# Interface edits in a minibinder against a bacterial methylphosphotriester methyltransferase

The starting design was a 79-residue minibinder that rested its first and fourth helices against the target, a bacterial methylphosphotriester-DNA--protein-cysteine S-methyltransferase (possibly a single domain of it). All structures and binding effects described here were predicted by computation, not measured in a laboratory.

Target sequence: MIQNERIIDEYYKMLVEKNSKYEGIFFVGVKTTGIFCRPTCPAKKPKKENCEFFQTAKEATLASYRPCKRCQPVNYSPLS

Starting design: SRSKEEERREYREFIANFFENKFGGEIAKKLVAKIVKAKSKEEVKKILLEIVGGMISKKIADKYADVFFPPVEMIRKLQ

Computed backbone of the complex, before any changes:
Amino acid sequence: MIQNERIIDEYYKMLVEKNSKYEGIFFVGVKTTGIFCRPTCPAKKPKKENCEFFQTAKEATLASYRPCKRCQPVNYSPLS
Amino acid sequence: SRSKEEERREYREFIANFFENKFGGEIAKKLVAKIVKAKSKEEVKKILLEIVGGMISKKIADKYADVFFPPVEMIRKLQ
Repeated sequence: MIQNERIIDEYYKMLVEKNSKYEGIFFVGVKTTGIFCRPTCPAKKPKKENCEFFQTAKEATLASYRPCKRCQPVNYSPLS
Repeated sequence: SRSKEEERREYREFIANFFENKFGGEIAKKLVAKIVKAKSKEEVKKILLEIVGGMISKKIADKYADVFFPPVEMIRKLQ
């Protein structure tokens, strides 16, 4: 789980912008739903205080978040 | 009231953890050692292509340089 506040602020900004450049760079866990998403998930943007940021889907899963069915964040290609 | 050394260490660990997750610890150590000295995004991309160019495309190296040069710049500013 990412804990540096400056990095969290940057990733939240990228989440709000749905910046595809950050695809595969971070995942967001939403505390209020228990779901983790890709940066580009089409679902409604959570409030910053409800976000936790992870570098991998595995980290988010280990933190007890479940994958979002809308954006399917566990879809990883080893050749990408 | 974190010290500059603590902040610098946090940025270095953030970069190291990302590359360790992607390439493993030995490759990550080589990347971090060179990348933290980079003075531009172009240098980060060059280092990535030198060390892991057989594992990632030029497009992906460019993407990583864009994401990870700002934390490198912060490490330098804290010195």

On binder helix 1, Glu7, Glu10, Tyr11 and Phe14 met the target's N-terminal region, while Phe14, Phe18 and Asn21 reached the target loop carrying Gln55 and Thr56. Helix 4 lay along the target segment from Lys21 to Ile25, and the two helices converged on target Ile25. Every edit below was made to the binder, and each variant was built on and compared with the current lead, the best design up to that point.

## Phe23Leu

Phe23, in helix 1, had no persistent contact with the target. Replacing it with leucine gave a predicted gain, and the variant became the current lead. Leu23 made no lasting contact either, so direct interactions did not explain the gain.

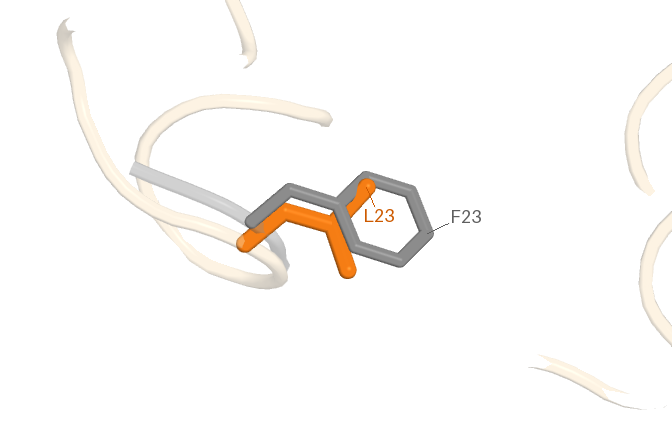
Phe23Leu, with no target residue near enough to draw; close-ups show the old side chain in gray, the new one in orange and any target residues in blue. Throughout, dashed lines are the polar contacts of just the one model drawn; the text goes by what most predictions agree on, which may be fewer bonds.

## Phe14Trp and Asn17Phe

Phe14 sat among target Ile2, Ile7, Tyr11 and Gln55, and its backbone hydrogen-bonded to Gln55, which binder Asn17 only grazed. With tryptophan and phenylalanine in their places, predicted affinity fell sharply, and both edits were dropped. The variant could not be placed reliably on the target. Added bulk may have crowded the area around target Gln55, although neither edit was tested alone.

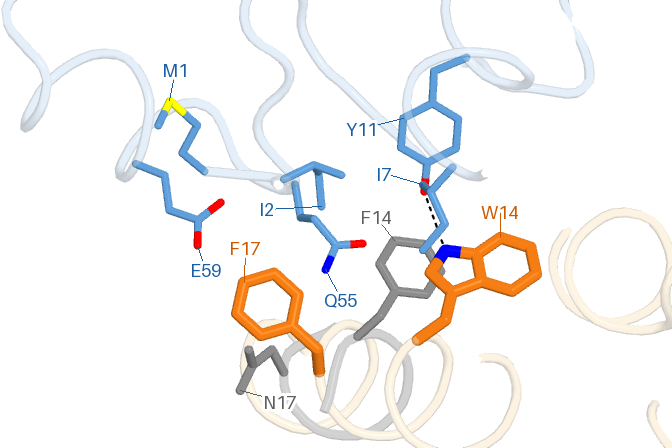
Phe14Trp and Asn17Phe, with target Ile2, Ile7, Tyr11 and Gln55 among the residues drawn.

## Tyr11Phe and Phe18Leu

Binder Tyr11 lay against target Asn4 and Ile7, and Phe18 against target Ile25. Changing them to phenylalanine and leucine caused a large predicted loss, so the lead stood. No dependable model of the complex emerged. The missing hydroxyl, the missing ring at position 18, or both could have been responsible.

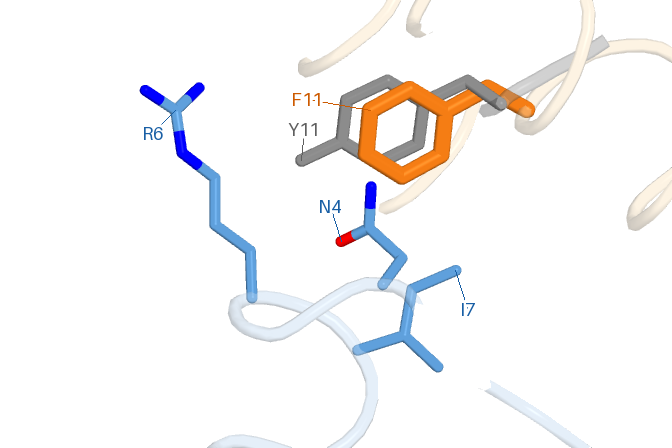
Tyr11Phe beside target Asn4, Arg6 and Ile7.

## Asp66Asn

In the current lead, Asp66 on helix 4 formed a salt bridge with target Lys21. Its neutral counterpart, asparagine, was predicted to weaken binding greatly and was not kept. Asn66 held no stable contact, and binder Lys63 also lost its packing against Lys21. Because the two side chains are nearly the same size, the negative charge was probably what mattered.

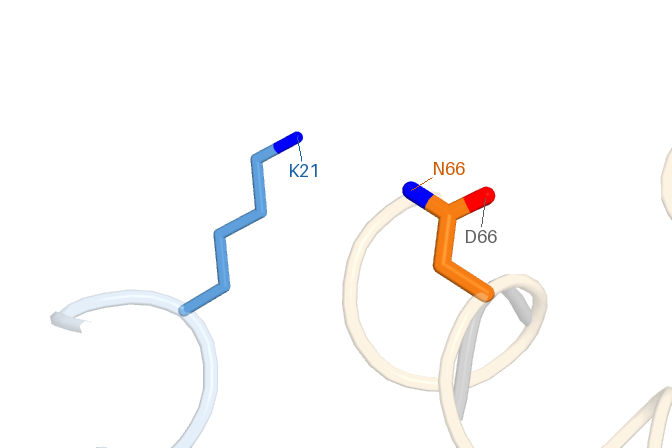
Asp66Asn and target Lys21.

## Met55Arg, Ile60Glu, Asp66Phe and Val67Glu

Binder Met55, in a loop, brushed target Leu79, and Ile60 on helix 4 rested against it. Asp66 paired with target Lys21, while Val67 covered target Tyr22 and Ile25. Editing all four brought a large predicted loss, and the set was discarded. The binding geometry became uncertain. Removing the salt bridge and putting charges into hydrophobic contacts were both plausible causes, but their effects could not be separated.

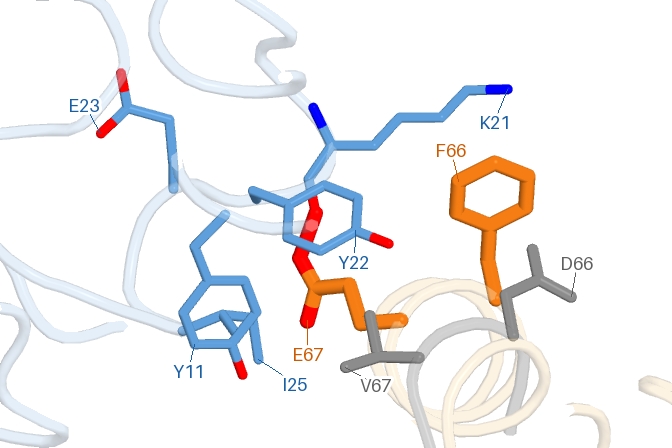
Val67Glu and Asp66Phe with target Tyr11, Lys21, Tyr22, Glu23 and Ile25.

## Glu10Lys

Binder Glu10, on helix 1, hydrogen-bonded to target Asn4. Predicted affinity fell when it became lysine, and the lead was unchanged. Lys10 only skimmed Asn4, although binder Lys22 gained contact with target Pro78. The lost hydrogen bond may have contributed, and a positive charge may be poorly suited to a region that includes target Arg6.

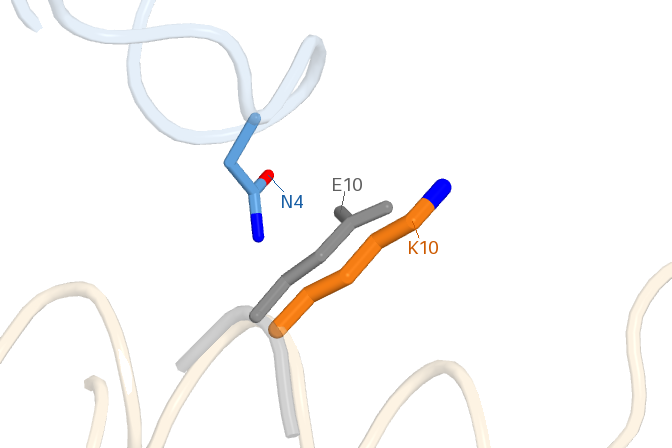
Glu10Lys next to target Asn4.

## Phe14Val

This edit shrank Phe14, which contacted target Ile2, Ile7, Tyr11 and Gln55. Predicted affinity rose, and Val14 was carried forward. Valine retained the contacts with Ile2 and Ile7 and the backbone hydrogen bond to Gln55, but no longer reached target Tyr11. A compact hydrophobic group apparently suited this site better than a ring, despite touching less of it.

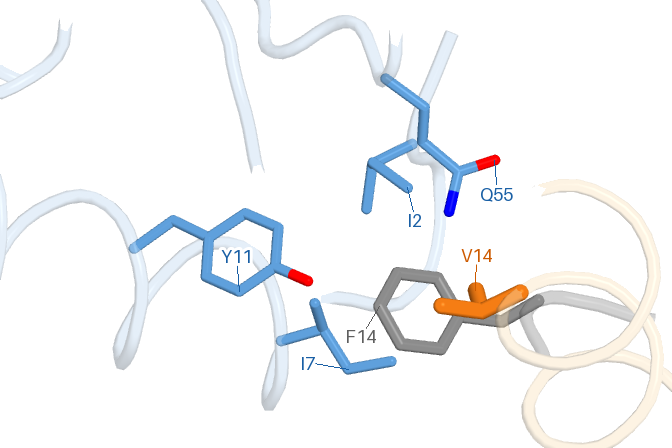
Phe14Val among target Ile2, Ile7, Tyr11 and Gln55.

## Tyr11Ala and Val67Ile

Binder Tyr11 met target Asn4 and Ile7, while Val67 sat against target Lys21, Tyr22 and Ile25. Trimming the first to alanine and enlarging the second to isoleucine was predicted to weaken binding severely, and neither edit was retained. The modelled placement was too uncertain to assign contacts. A gap at position 11 or crowding at position 67 could account for the loss.

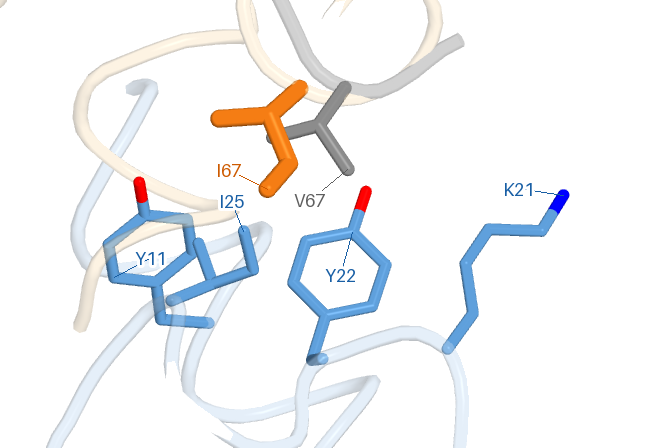
Val67Ile, laid onto the earlier design's pose, with target Tyr11, Lys21, Tyr22 and Ile25.

## Tyr11Leu and Phe18Gln

This variant replaced the binder rings that covered target Asn4 and Ile7 (Tyr11) and target Ile25 (Phe18). The result was a large predicted loss, leaving the lead in place. No credible bound arrangement was found. One or both target isoleucines may need a broad aromatic partner.

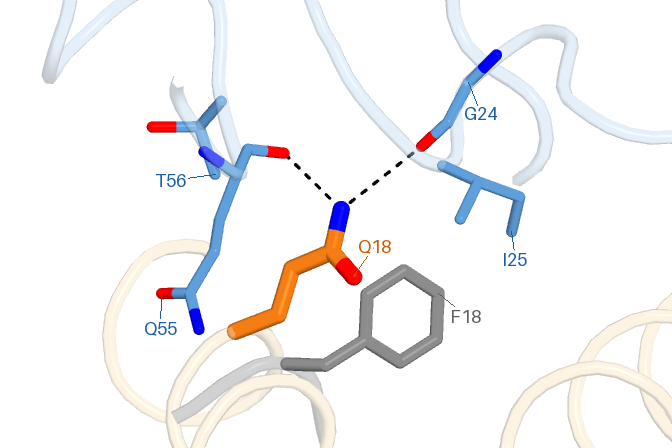
Phe18Gln with target Gly24, Ile25, Gln55 and Thr56.

## Lys63Arg

Lys63, on helix 4, lay across target Lys21 and Ile25 and hydrogen-bonded to the backbone of target Glu23. Arginine left predicted affinity essentially unchanged, so the lead kept lysine. Arg63 bonded to the backbones of both Lys21 and Glu23 but left Ile25. Elsewhere, binder Glu7 gained a hydrogen bond to target Asn4, Phe68 reached target Ile25, and Val14 lost target Ile2. These changes may have offset one another.

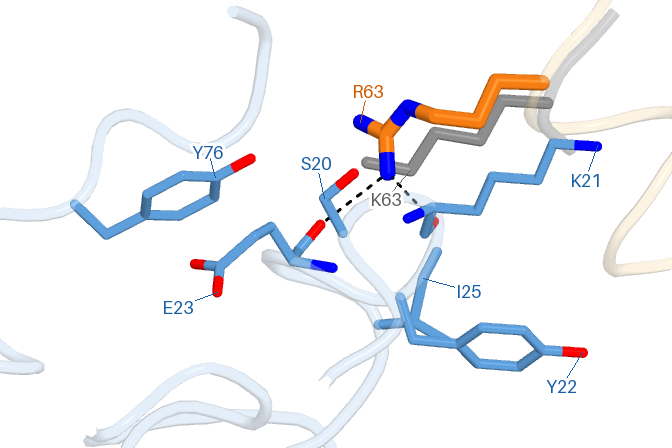
Lys63Arg with target Ser20 through Glu23, Ile25 and Tyr76.

## Tyr64Phe

Tyr64, on helix 4, leaned on target Ile25. Removing its hydroxyl made predicted affinity fall steeply, and the variant was set aside. It had no well-defined position on the target. The hydroxyl may have helped seat helix 4 in this particular lead, though the contacts showed no hydrogen bond to the target that would explain the loss.

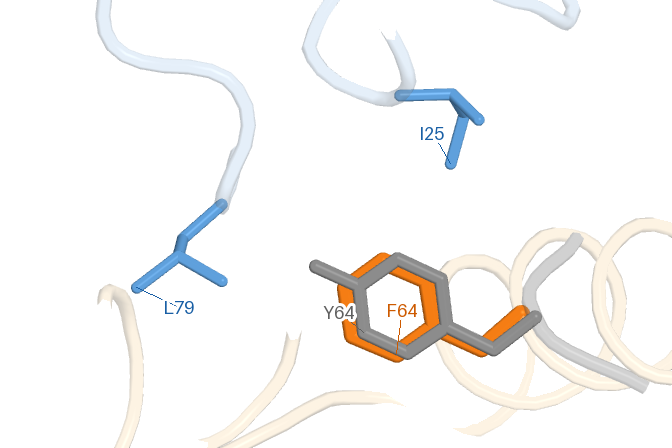
Tyr64Phe, superimposed on the earlier design's pose, with target Ile25 and Leu79.

## Phe18Arg

Phe18, the helix 1 partner of target Ile25, was changed to arginine. A large predicted loss followed, and phenylalanine stayed. The complex could not be modelled with confidence. A charged, flexible side chain was probably a poor cover for hydrophobic Ile25, consistent with both earlier variants that lacked this ring.

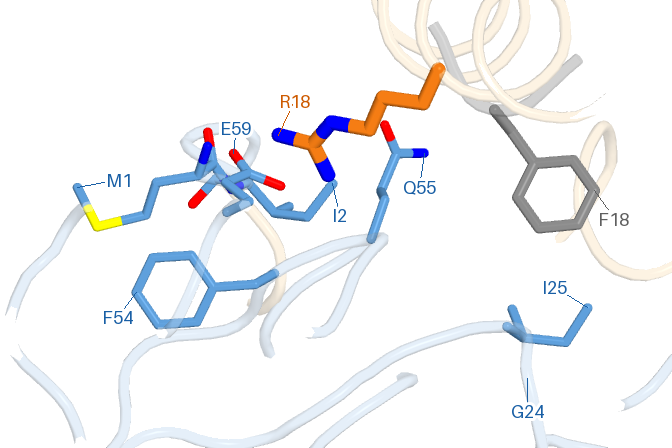
Phe18Arg, laid onto the earlier design's pose, with target residues including Gly24, Ile25, Phe54 and Gln55.

## Asp66Ala

Alanine replaced Asp66, the salt-bridge partner of target Lys21. The edit was predicted to weaken binding substantially and was rejected. Ala66 made only marginal contact with Lys21, and a new contact between binder Tyr11 and target Arg6 evidently did not compensate. Like the asparagine variant, this pointed to a need for negative charge.

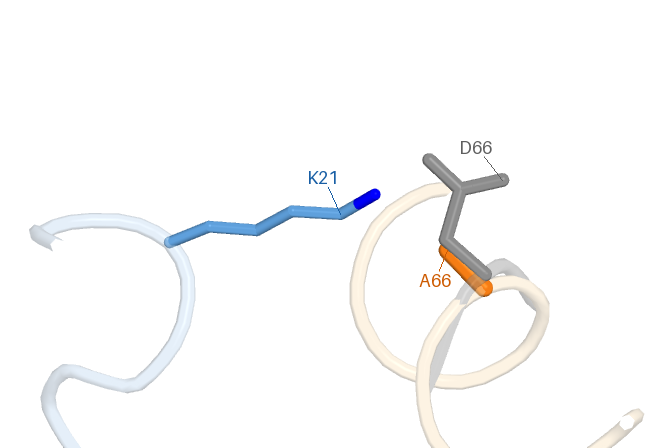
Asp66Ala beside target Lys21.

## Val14Thr

Val14 contacted target Ile2 and Ile7, with its backbone bonded to target Gln55. With threonine there, predicted affinity fell, so valine remained. Thr14 kept Ile7 and the backbone bond but lost Ile2. Threonine resembles valine with a hydroxyl in place of one methyl, which suggested that the site preferred a fully nonpolar group.

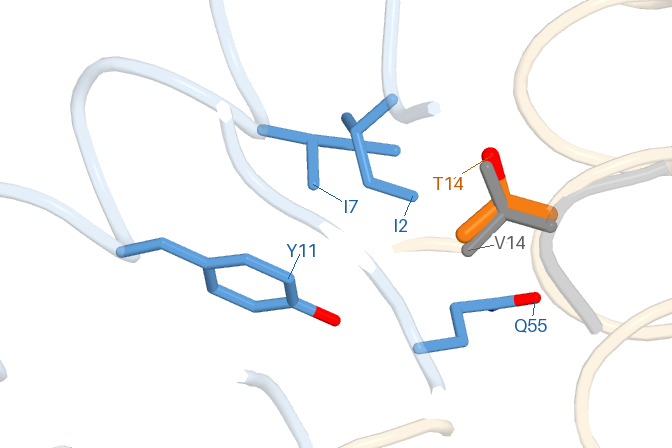
Val14Thr with target Ile2, Ile7, Tyr11 and Gln55.

## Glu10Arg and Asn17Thr

Binder Glu10 hydrogen-bonded to target Asn4, and Asn17 lightly contacted target Gln55. Substituting arginine and threonine produced a large predicted loss, and the lead held. The variant's placement was unreliable. A positive charge at position 10 echoed the lysine variant, but threonine, which is less favorable in helices than many residues, may also have contributed.

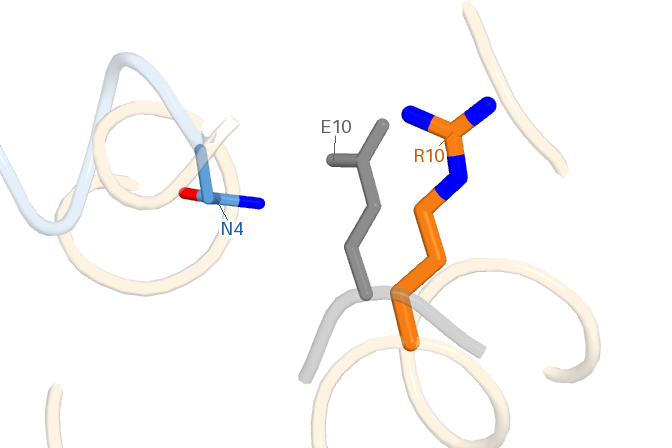
Glu10Arg, overlaid on the earlier design's pose, with target Asn4.

## Glu10Ala and Lys22Asn

Both of these helix 1 residues made hydrogen bonds, Glu10 to target Asn4 and Lys22 to the backbone of target Gly24. Together, the edits were predicted to strengthen binding, and the variant became the current lead. Ala10 rested against Asn4, and Asn22 against target Pro78.

New hydrogen bonds joined binder Glu7 to target Asn4, Asn17 to target Gln55, and Tyr64 to the backbone of target Pro78. Binder Tyr11, Val14 and Lys63 lost their respective contacts with target Asn4, Ile2 and Ile25. The shorter side chains may have let the interface settle differently, but neither edit could be credited alone.

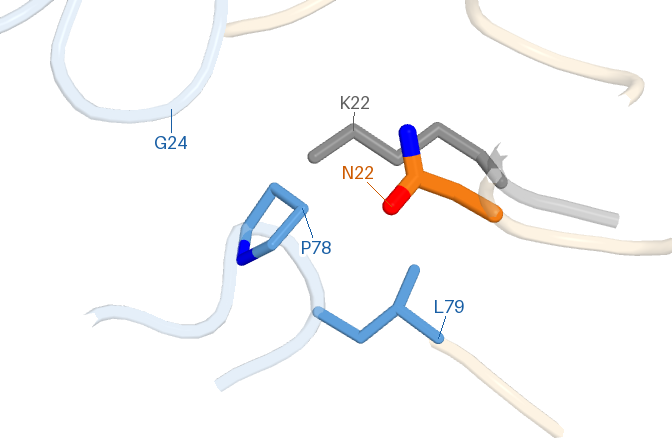
Lys22Asn with target Gly24, Pro78 and Leu79.

## Met55Arg, Lys63Arg, Tyr64Phe and Pro71His

Binder Met55 and Pro71 had no sustained target contact in the current lead. Lys63 touched target Lys21 and bonded to the Glu23 backbone, while Tyr64 touched target Ile25 and bonded to the Pro78 backbone. Predicted affinity rose with the four edits, and all were carried forward.

Arg63 stayed against Lys21 and hydrogen-bonded to the backbones of target Lys21, Glu23 and Pro78. Phe64 lay against target Pro78 and Leu79, and Leu79 also met binder Ile60 and, faintly, Arg55. His71, on helix 4, formed a hydrogen bond with target Glu10. Closer engagement of the target's C-terminal loop and the histidine bond may both have helped, though no edit was isolated. On an earlier lead, Lys63Arg alone had been neutral and Tyr64Phe alone a large predicted loss, so their effects probably depended on the surrounding residues.

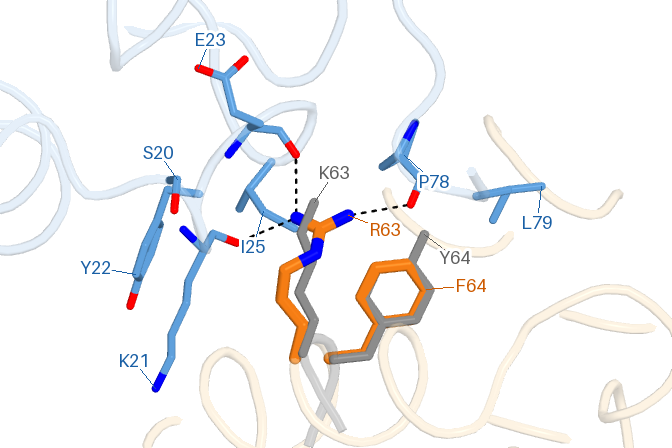
Lys63Arg and Tyr64Phe with target Ser20 through Glu23, Ile25, Pro78 and Leu79.

## Glu13Asp

Glu13, on helix 1, made only glancing contact with target Gln55. Shortening it to aspartate had no appreciable effect on predicted affinity, and the edit was not adopted. Asp13 kept the same faint contact and the same charge, as might be expected of a conservative change at the rim of the interface.

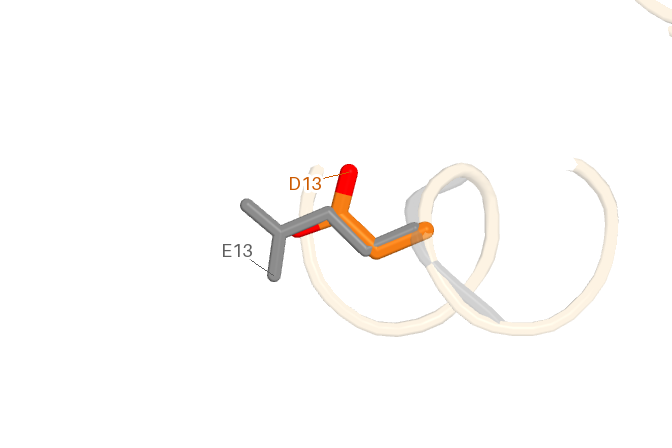
Glu13Asp, with no target residue close enough to be shown.

## The final design and what the predictions favored

The best design overall carried Glu10Ala, Phe14Val, Lys22Asn, Phe23Leu, Met55Arg, Lys63Arg, Tyr64Phe and Pro71His. It showed a large predicted gain over the starting design, and its interface was modelled with confidence.

Final design: SRSKEEERRAYREVIANFFENNLGGEIAKKLVAKIVKAKSKEEVKKILLEIVGGRISKKIADRFADVFFPHVEMIRKLQ

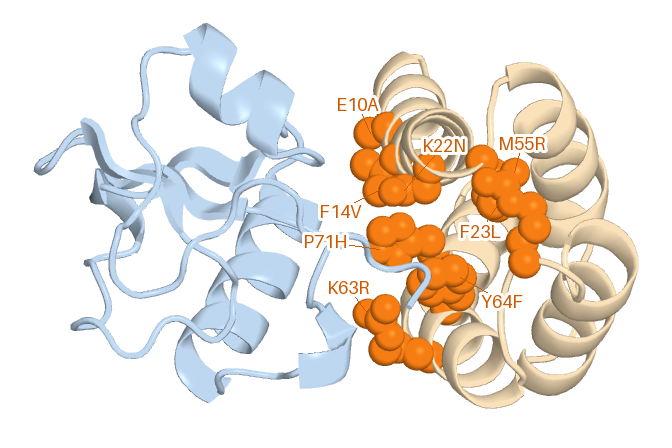
The final complex, with the target in pale blue, the binder in pale orange and the side chains that differ from the start as orange spheres.

On binder helix 1, the predictions favored tyrosine at position 11 and a small nonpolar residue at 14, both against target Ile7, with phenylalanine at 18 over target Ile25 and Pro78. The case for Tyr11 was less direct, since it was only edited in combination. Binder Glu7 and Asn17 supplied hydrogen bonds to target Asn4 and Gln55, and short, neutral residues at 10 and 22 were favored as a pair.

On helix 4, the clearest preference was for a negative charge at 66, facing target Lys21. Binder Val67 and Phe68 covered the patch formed by target Tyr22 and Ile25, while Ile60 and Phe64 joined binder Leu23 and Ile56 around target Leu79. Arginine at 63, bonding to the target backbone, and histidine at 71, bonding to target Glu10, were favored as part of a set with Phe64 and Arg55.

The predictions argued against neutralizing position 66, placing a positive charge at 10 or 18, making 14 polar, or removing the Tyr64 hydroxyl without accompanying changes. With less certainty, because the edits came in groups, they also disfavored extra bulk at 14 and 17 and charged residues at the hydrophobic positions 60 and 67.